Client: A methionine on one of the target's helices meets both the framework and CDR3 of my nanobody. The target is the SCP2 sterol-binding domain-containing protein from Dyadobacter frigoris.

Target sequence: MSLQILTDRVTTMLGTDSGLDSTVKFKTDEGSVFINAKVVPNTVTNDDLDADCTLEISAKNALKLMDGDLNAMMALMSGKLKIDGDMGVAMKIAETFGGK

Starting nanobody: QVQLQESGGGLVQAGDSLRLSCTTSGSTSRILIVGWFRQAPGEEREFGASISFSGSTNYADSVKGRFTISRDNAKNTVYLQMNSLKAEDTAVYYCAAATFGRRPSGGSPRYWGQGTQVTVSS

Backbone model:
Amino acid sequence: MSLQILTDRVTTMLGTDSGLDSTVKFKTDEGSVFINAKVVPNTVTNDDLDADCTLEISAKNALKLMDGDLNAMMALMSGKLKIDGDMGVAMKIAETFGGK
Amino acid sequence: QVQLQESGGGLVQAGDSLRLSCTTSGSTSRILIVGWFRQAPGEEREFGASISFSGSTNYADSVKGRFTISRDNAKNTVYLQMNSLKAEDTAVYYCAAATFGRRPSGGSPRYWGQGTQVTVSS
Repeated sequence: MSLQILTDRVTTMLGTDSGLDSTVKFKTDEGSVFINAKVVPNTVTNDDLDADCTLEISAKNALKLMDGDLNAMMALMSGKLKIDGDMGVAMKIAETFGGK
Repeated sequence: QVQLQESGGGLVQAGDSLRLSCTTSGSTSRILIVGWFRQAPGEEREFGASISFSGSTNYADSVKGRFTISRDNAKNTVYLQMNSLKAEDTAVYYCAAATFGRRPSGGSPRYWGQGTQVTVSS
């Protein structure tokens, strides 16, 4: 399933201490990927909890974004990606998962 | 609300340079990313370049190495420097922005400029 692949990818990219110091949720059509970076080691679960920053995106599109197959600006302008919550956290996400 | 105004378009010769400007106004503190798209007649609007609030840039392969996006935050202006222009760069160029959503309404409101024509003659 795309959700499990996304969860594994996020876990690998995050490492044990990402420096995010926040909670982040990918809310997808297949379920959630919830990051708790307020603890070390950082944890990744599929619980649908409130987060400091939420990214609404399909699991398939999230994988495309991480693979470089979907441009972030195009995803935002087409409505395929929505981001809300704490702006400072969003900046840290871009730094952690950015470079695309 | 965010308003976007493009300027700097015109008619140039192949090989020339041109700089487009996109001035943002209104609720600009919530802008997540600003970019340039372009649309040739009869074609779909295509991504050109973007710059995020953190300064990260991204470019379409067709313009990489020739176009440079930059930002002057003091002027609320994003620039597209277009060098080595080709006939296939002829298009209407649109500035676009996506803003950061705020709970509870959510979403990422999106804004487009009116467009500025760039015409590159052979």

Consultant: That is the target's Met77, in a patch with Met73, Met74 and Leu76. The site continues across a strand bearing Ile83 to helical Met87, Ala90 and Met91. Every structure and outcome here is computed, not measured. Nanobody numbering is sequential along the chain.

Client: Each step edits the working design, initially the starting nanobody. Say we introduce V34A in CDR1, where valine grazes the target's Met73. Gain, loss, or no real change in binding?

Consultant: No real change is predicted. Alanine also grazes Met73, so the branched side chain probably adds little. We keep valine.

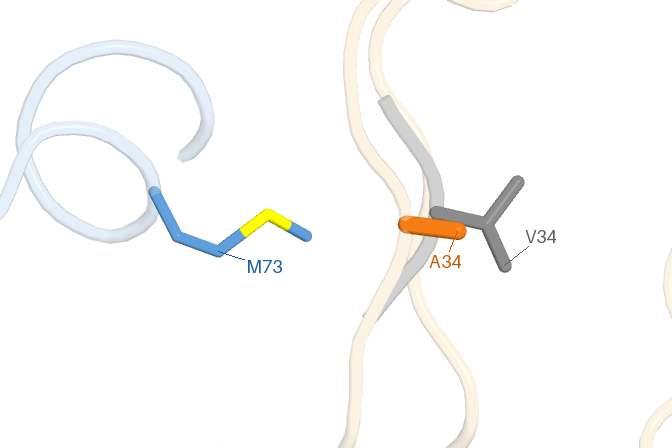
V34A beside Met73, with the old side chain gray, the new one orange and target residues blue. The close-ups each come from a single predicted structure, whose polar contacts are dashed; the discussion ignores those that don't recur across predictions.

Client: In CDR3, Arg110 rests against the target's Leu76 and Met77 and hydrogen-bonds to the Met77 backbone. How does R110L alter the interaction?

Consultant: The predicted interaction is diminished. The pose shifts, and leucine touches Met73 and Met77. It cannot donate a side-chain hydrogen bond, which may explain the loss. Arginine stays.

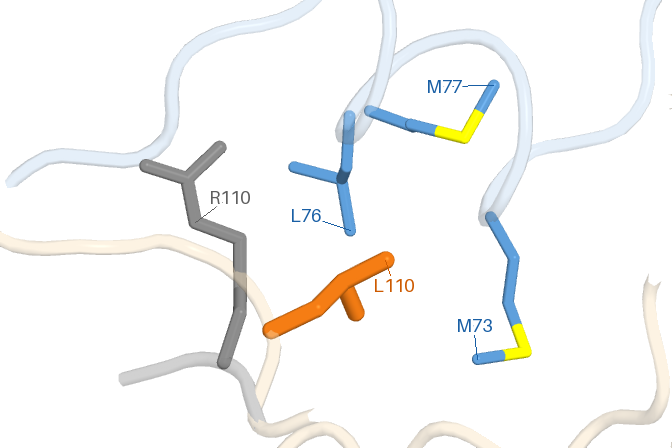
R110L near target Met73, Leu76 and Met77, with the old binder laid onto the new pose.

Client: Does R110F, replacing that same arginine, strengthen, weaken or preserve binding?

Consultant: Weakens, by this estimate. No reliable pose emerges, so its contacts are unknown, but phenylalanine also lacks a donor. We drop it.

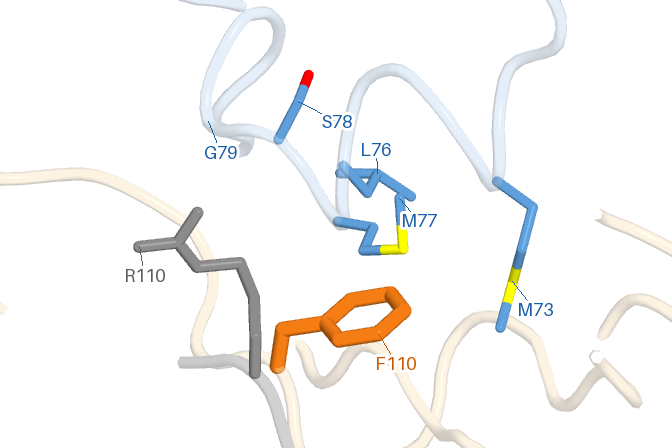
R110F with target Met73, Leu76, Met77 and Ser78.

Client: G35Y/R110I changes that arginine along with a CDR1 glycine at the fringe of the target's Met73. Stronger or weaker?

Consultant: Far weaker, as predicted, with no trustworthy pose. Tyrosine may crowd the interface and isoleucine cannot make arginine's bond, but their effects cannot be separated. Neither is kept.

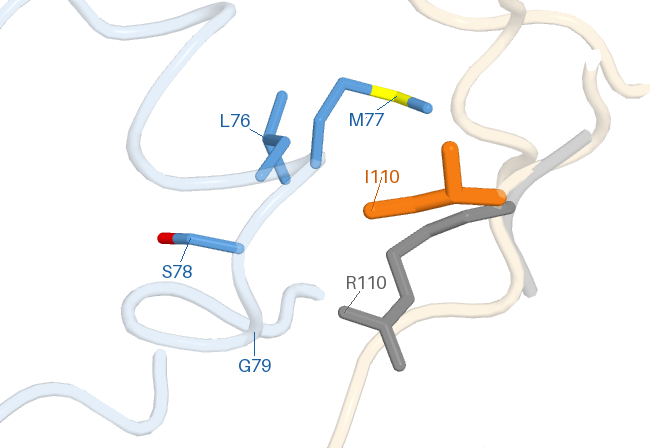
R110I near target Leu76, Met77 and Ser78, with the variant laid onto the earlier pose.

Client: Ser54 in CDR2 brushes the target's Met91. Is S54Q affinity-enhancing, affinity-reducing or neutral?

Consultant: Neutral in the prediction. Glutamine reaches toward Ala94 and Glu95 as well, but only skims them, probably too lightly to matter. Serine remains.

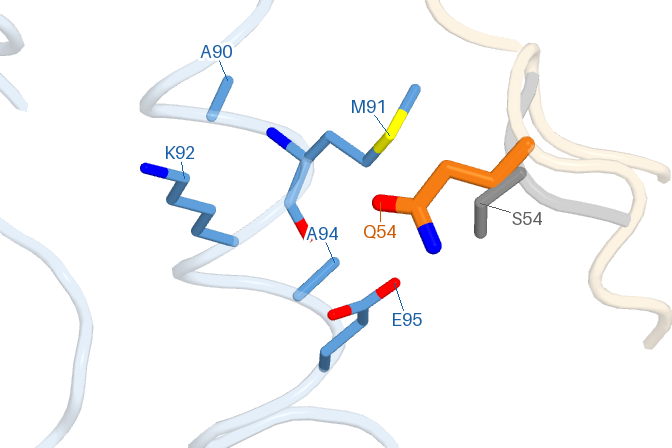
S54Q beside target Met91, Ala94 and Glu95.

Client: Phe100 in CDR3 spreads over the target's Cys53, Ile83 through Met87, and Ala90. Say we make F100T: gain, loss, or no real change?

Consultant: A predicted gain. Threonine retains only Met87, which the binder's Leu32 now meets too. Contact loss alone cannot explain an improvement; perhaps the ring fits awkwardly against the polar stretch around Asp84 and Asp86. F100T enters the working design.

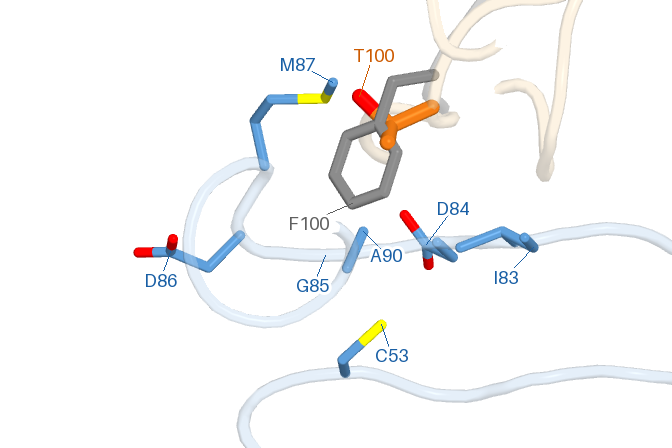
F100T against target Cys53, Ile83 through Met87, and Ala90.

Client: Gly107 in CDR3 lightly touches the target's Lys82, Ile83 and Asp84. What does G107D do to the interaction?

Consultant: It leaves the modelled interaction essentially unaltered. Aspartate finds no lasting partner, even with Lys82 nearby, and may simply face solvent. We keep glycine.

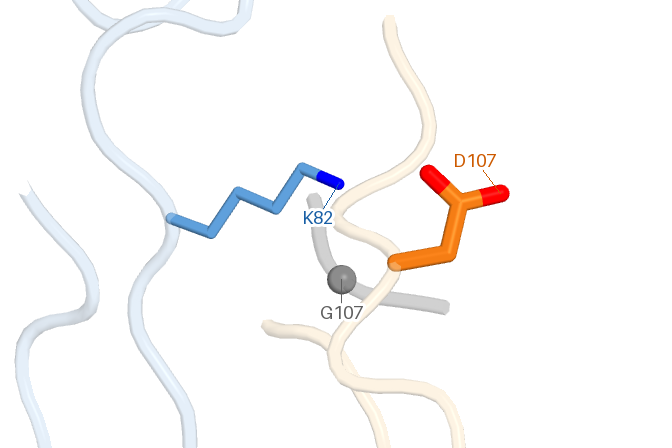
G107D near target Lys82, with the old binder laid onto the new pose.

Client: With Thr100 in place, Arg110 still meets Leu76 and Met77 and bonds to the latter's backbone. What is your estimate for R110L here?

Consultant: It greatly weakens binding, by this estimate. Leucine touches both residues but forms no hydrogen bond, and the binder's Gly101 loses its backbone bond to Ile83. Greasy contact alone seems unable to replace arginine, which stays.

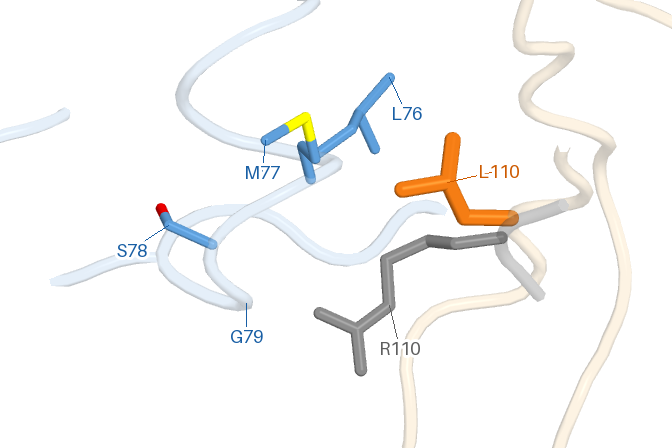
R110L beside target Leu76, Met77 and Ser78.

Client: Ser108 in CDR3 lies against the target's Lys82 and hydrogen-bonds to the Ile83 backbone. Is S108G stronger or weaker?

Consultant: Much weaker in the prediction, with no dependable pose. Glycine removes the hydroxyl and adds flexibility, either of which could loosen the loop from the strand. Serine is retained.

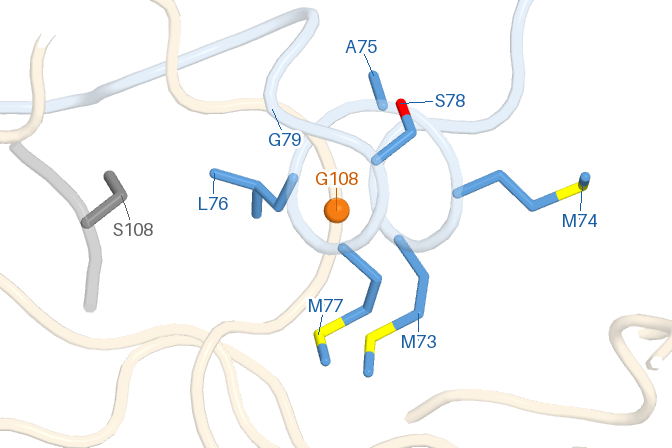
S108G with target Met73 through Gly79, the variant laid onto the earlier pose.

Client: Phe53 in CDR2 contacts the target's Met87 and Met91. How would you classify F53W?

Consultant: Neutral for predicted affinity. Tryptophan holds Met91 but gives up Met87, so the larger ring appears tolerated without benefit. Phenylalanine stays.

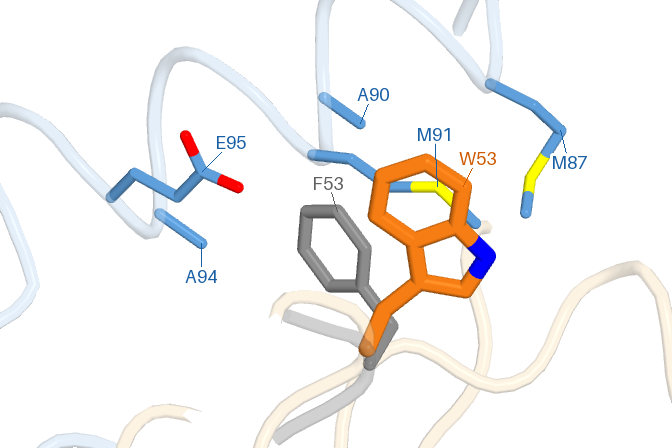
F53W near target Met87, Ala90 and Met91.

Client: Suppose we introduce R30S in CDR1, where arginine only skirts the target's Gly85 and Met87. Gain, loss, or no real change?

Consultant: A predicted loss. Serine still brushes Met87, and such faint contacts do not explain the result. We keep Arg30.

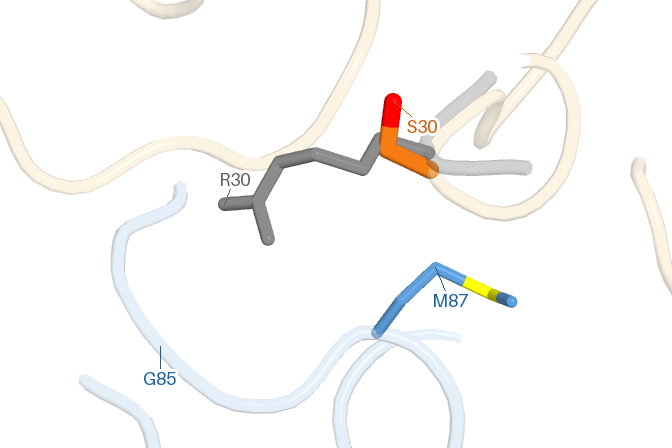
R30S near target Gly85 and Met87.

Client: Leu32 in CDR1 touches the target's Ile83 and Met87, while Thr100 touches Met87. How does L32F/T100L alter the interaction?

Consultant: The computed interaction is enhanced. Phe32 reaches Leu76, Ile83, Ala90 and Met91, and Leu100 meets Ile83, Met87 and Ala90. The binder's Arg30 also bonds to the Gly85 backbone. The pair probably fills the hydrophobic surface between strand and helix better, though neither edit can take the credit alone. Both join the working design.

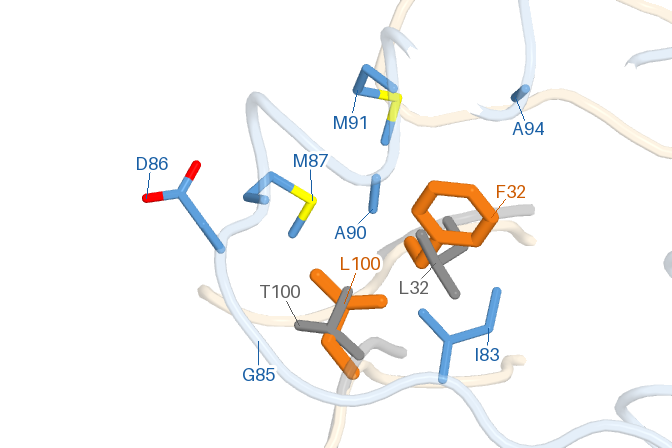
L32F/T100L among target Ile83, Met87, Ala90 and Met91.

Client: With Phe32 spanning Leu76, Ile83, Ala90 and Met91, would F32N strengthen, weaken or preserve binding?

Consultant: Weakens it sharply, by this estimate. Asparagine touches only Met87, and the binder's Phe53 and Leu100 lose contacts too. A small polar amide probably leaves this greasy hollow unfilled. Phe32 stays.

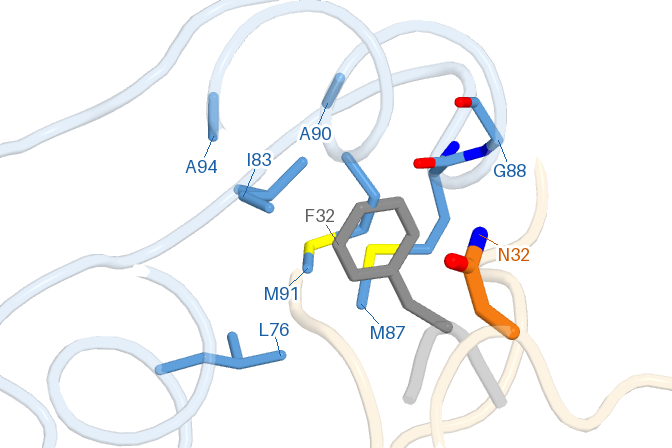
F32N amid target Leu76, Ile83, Met87, Ala90 and Met91.

Client: Ala98 in CDR3 sits against the target's Leu76. Is A98I stronger or weaker?

Consultant: Stronger, the prediction says. Isoleucine reaches Met77 as well as Leu76, plausibly filling spare hydrophobic space. The loop's bonds also rearrange: Gly101 releases the target's Ile83, while the backbones of Ser108 and Gly107 bond to Ile83 and Asp84, respectively. A98I is carried forward.

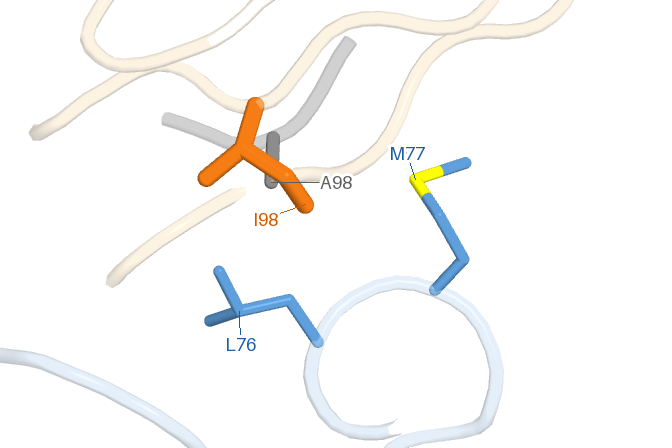
A98I against target Leu76 and Met77.

Client: Phe32 now contacts the target's Ile83, Ala90 and Met91, and Phe53 contacts Met87 and Met91. Is F32I/F53W affinity-enhancing, affinity-reducing or neutral?

Consultant: Strongly affinity-reducing, as modelled. Ile32 meets only Met87, Trp53 only Met91, and Gly107 loses its bond to Asp84. Since F53W alone was neutral in an earlier design, I suspect isoleucine's shorter reach, but this step does not isolate it. Both phenylalanines remain.

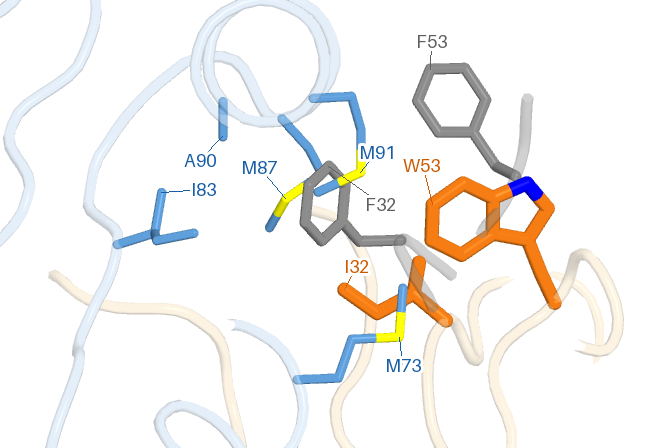
F32I/F53W near target Ile83, Met87, Ala90 and Met91.

Client: Ala96, at the base of CDR3, touches the target's Met77. Say we make A96S: gain, loss, or no real change?

Consultant: A large predicted loss. Serine makes no stable contact and the pose shifts, with framework Phe37 losing Met73 and Met74, and Phe47 losing Asn71. A hydroxyl is probably costly in this snug, nonpolar spot. We keep alanine.

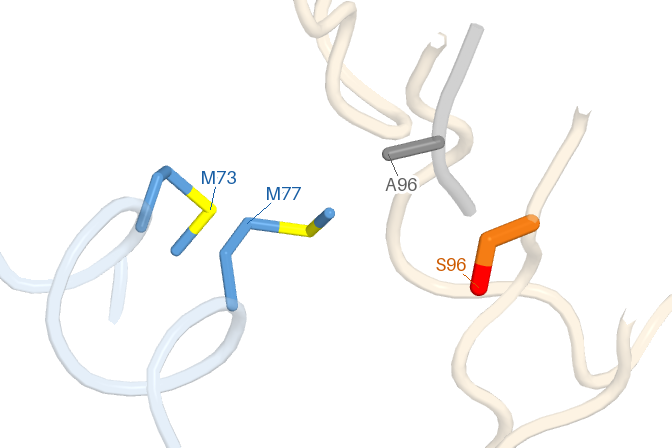
A96S beside target Met73 and Met77.

Client: Ser108 now lies against the target's Ile83 and bonds to its backbone through both side chain and main chain. How does S108W alter the interaction?

Consultant: The predicted interaction is greatly diminished. Tryptophan keeps a bond to the Ile83 backbone and touches Ile83 and Ala90, but the main-chain pairing disappears. The binder's Phe32 loses Ala90 and Leu100 loses Ile83, suggesting that the bulky ring displaces useful neighbours. Serine stays.

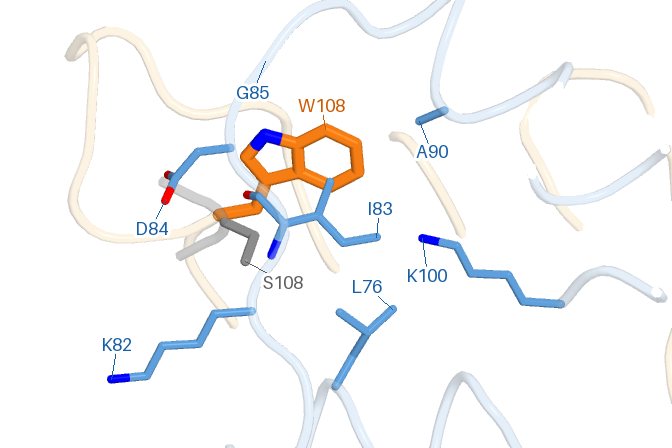
S108W near target Lys82, Ile83, Asp84 and Ala90.

Client: Ser29 in CDR1 makes only glancing contact with the target's Met87. What is your estimate for S29Y?

Consultant: It preserves binding, by this estimate. Tyrosine's contact is just as faint, so the position probably lies outside the useful interface. Serine remains.

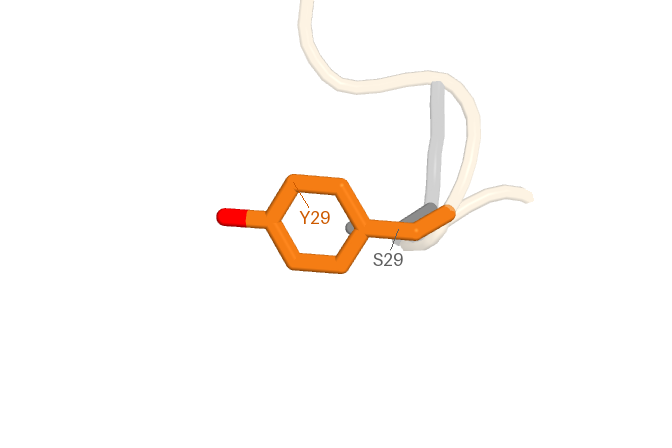
S29Y, with no target residue close enough to be drawn.

Client: Which design comes out best overall?

Consultant: The one carrying L32F/A98I/F100L, with position 100 having passed through threonine. Its modelled interface is confident, and it is predicted to bind far better than the start.

Final nanobody: QVQLQESGGGLVQAGDSLRLSCTTSGSTSRIFIVGWFRQAPGEEREFGASISFSGSTNYADSVKGRFTISRDNAKNTVYLQMNSLKAEDTAVYYCAAITLGRRPSGGSPRYWGQGTQVTVSS

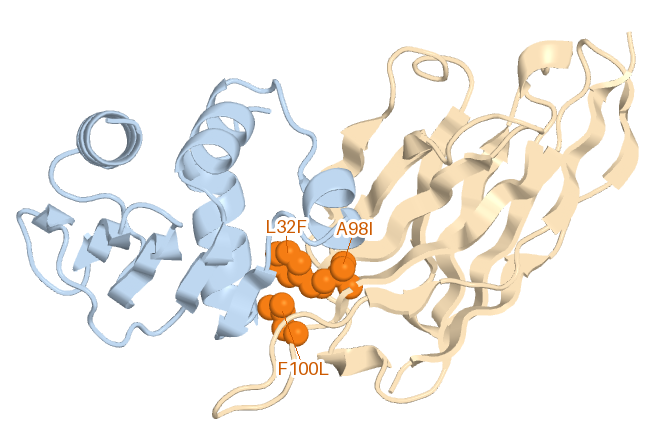
The final complex, with the target pale blue, the binder pale orange and side chains that differ from the start as orange spheres.

Client: So what does this target want from a binder?

Consultant: The predictions favor hydrophobic side chains sized to fit its two methionine-rich patches. Around the target's Met73, Met74, Leu76 and Met77, framework Phe37, Phe47 and Trp112 supply aromatic cover, though no edit probes them. There the binder does best with small, nonpolar alanine at 96 and larger isoleucine at 98. Across the target's Ile83, Met87, Ala90 and Met91, the favored arrangement pairs phenylalanine at 32 with leucine at 100, alongside an aromatic ring at 53.

They also favor hydrogen bonds to the target's backbone: Arg110 to Met77, and compact Ser108 to Ile83. Arg30 is worth retaining, for less clear reasons. The edits tried at 29, 34, 54 and 107 make little predicted difference. What to avoid, by these predictions, is a polar side chain at 32 or 96, a purely hydrophobic one at 110, and either stripping away Ser108's side chain or swapping it for a bulky ring.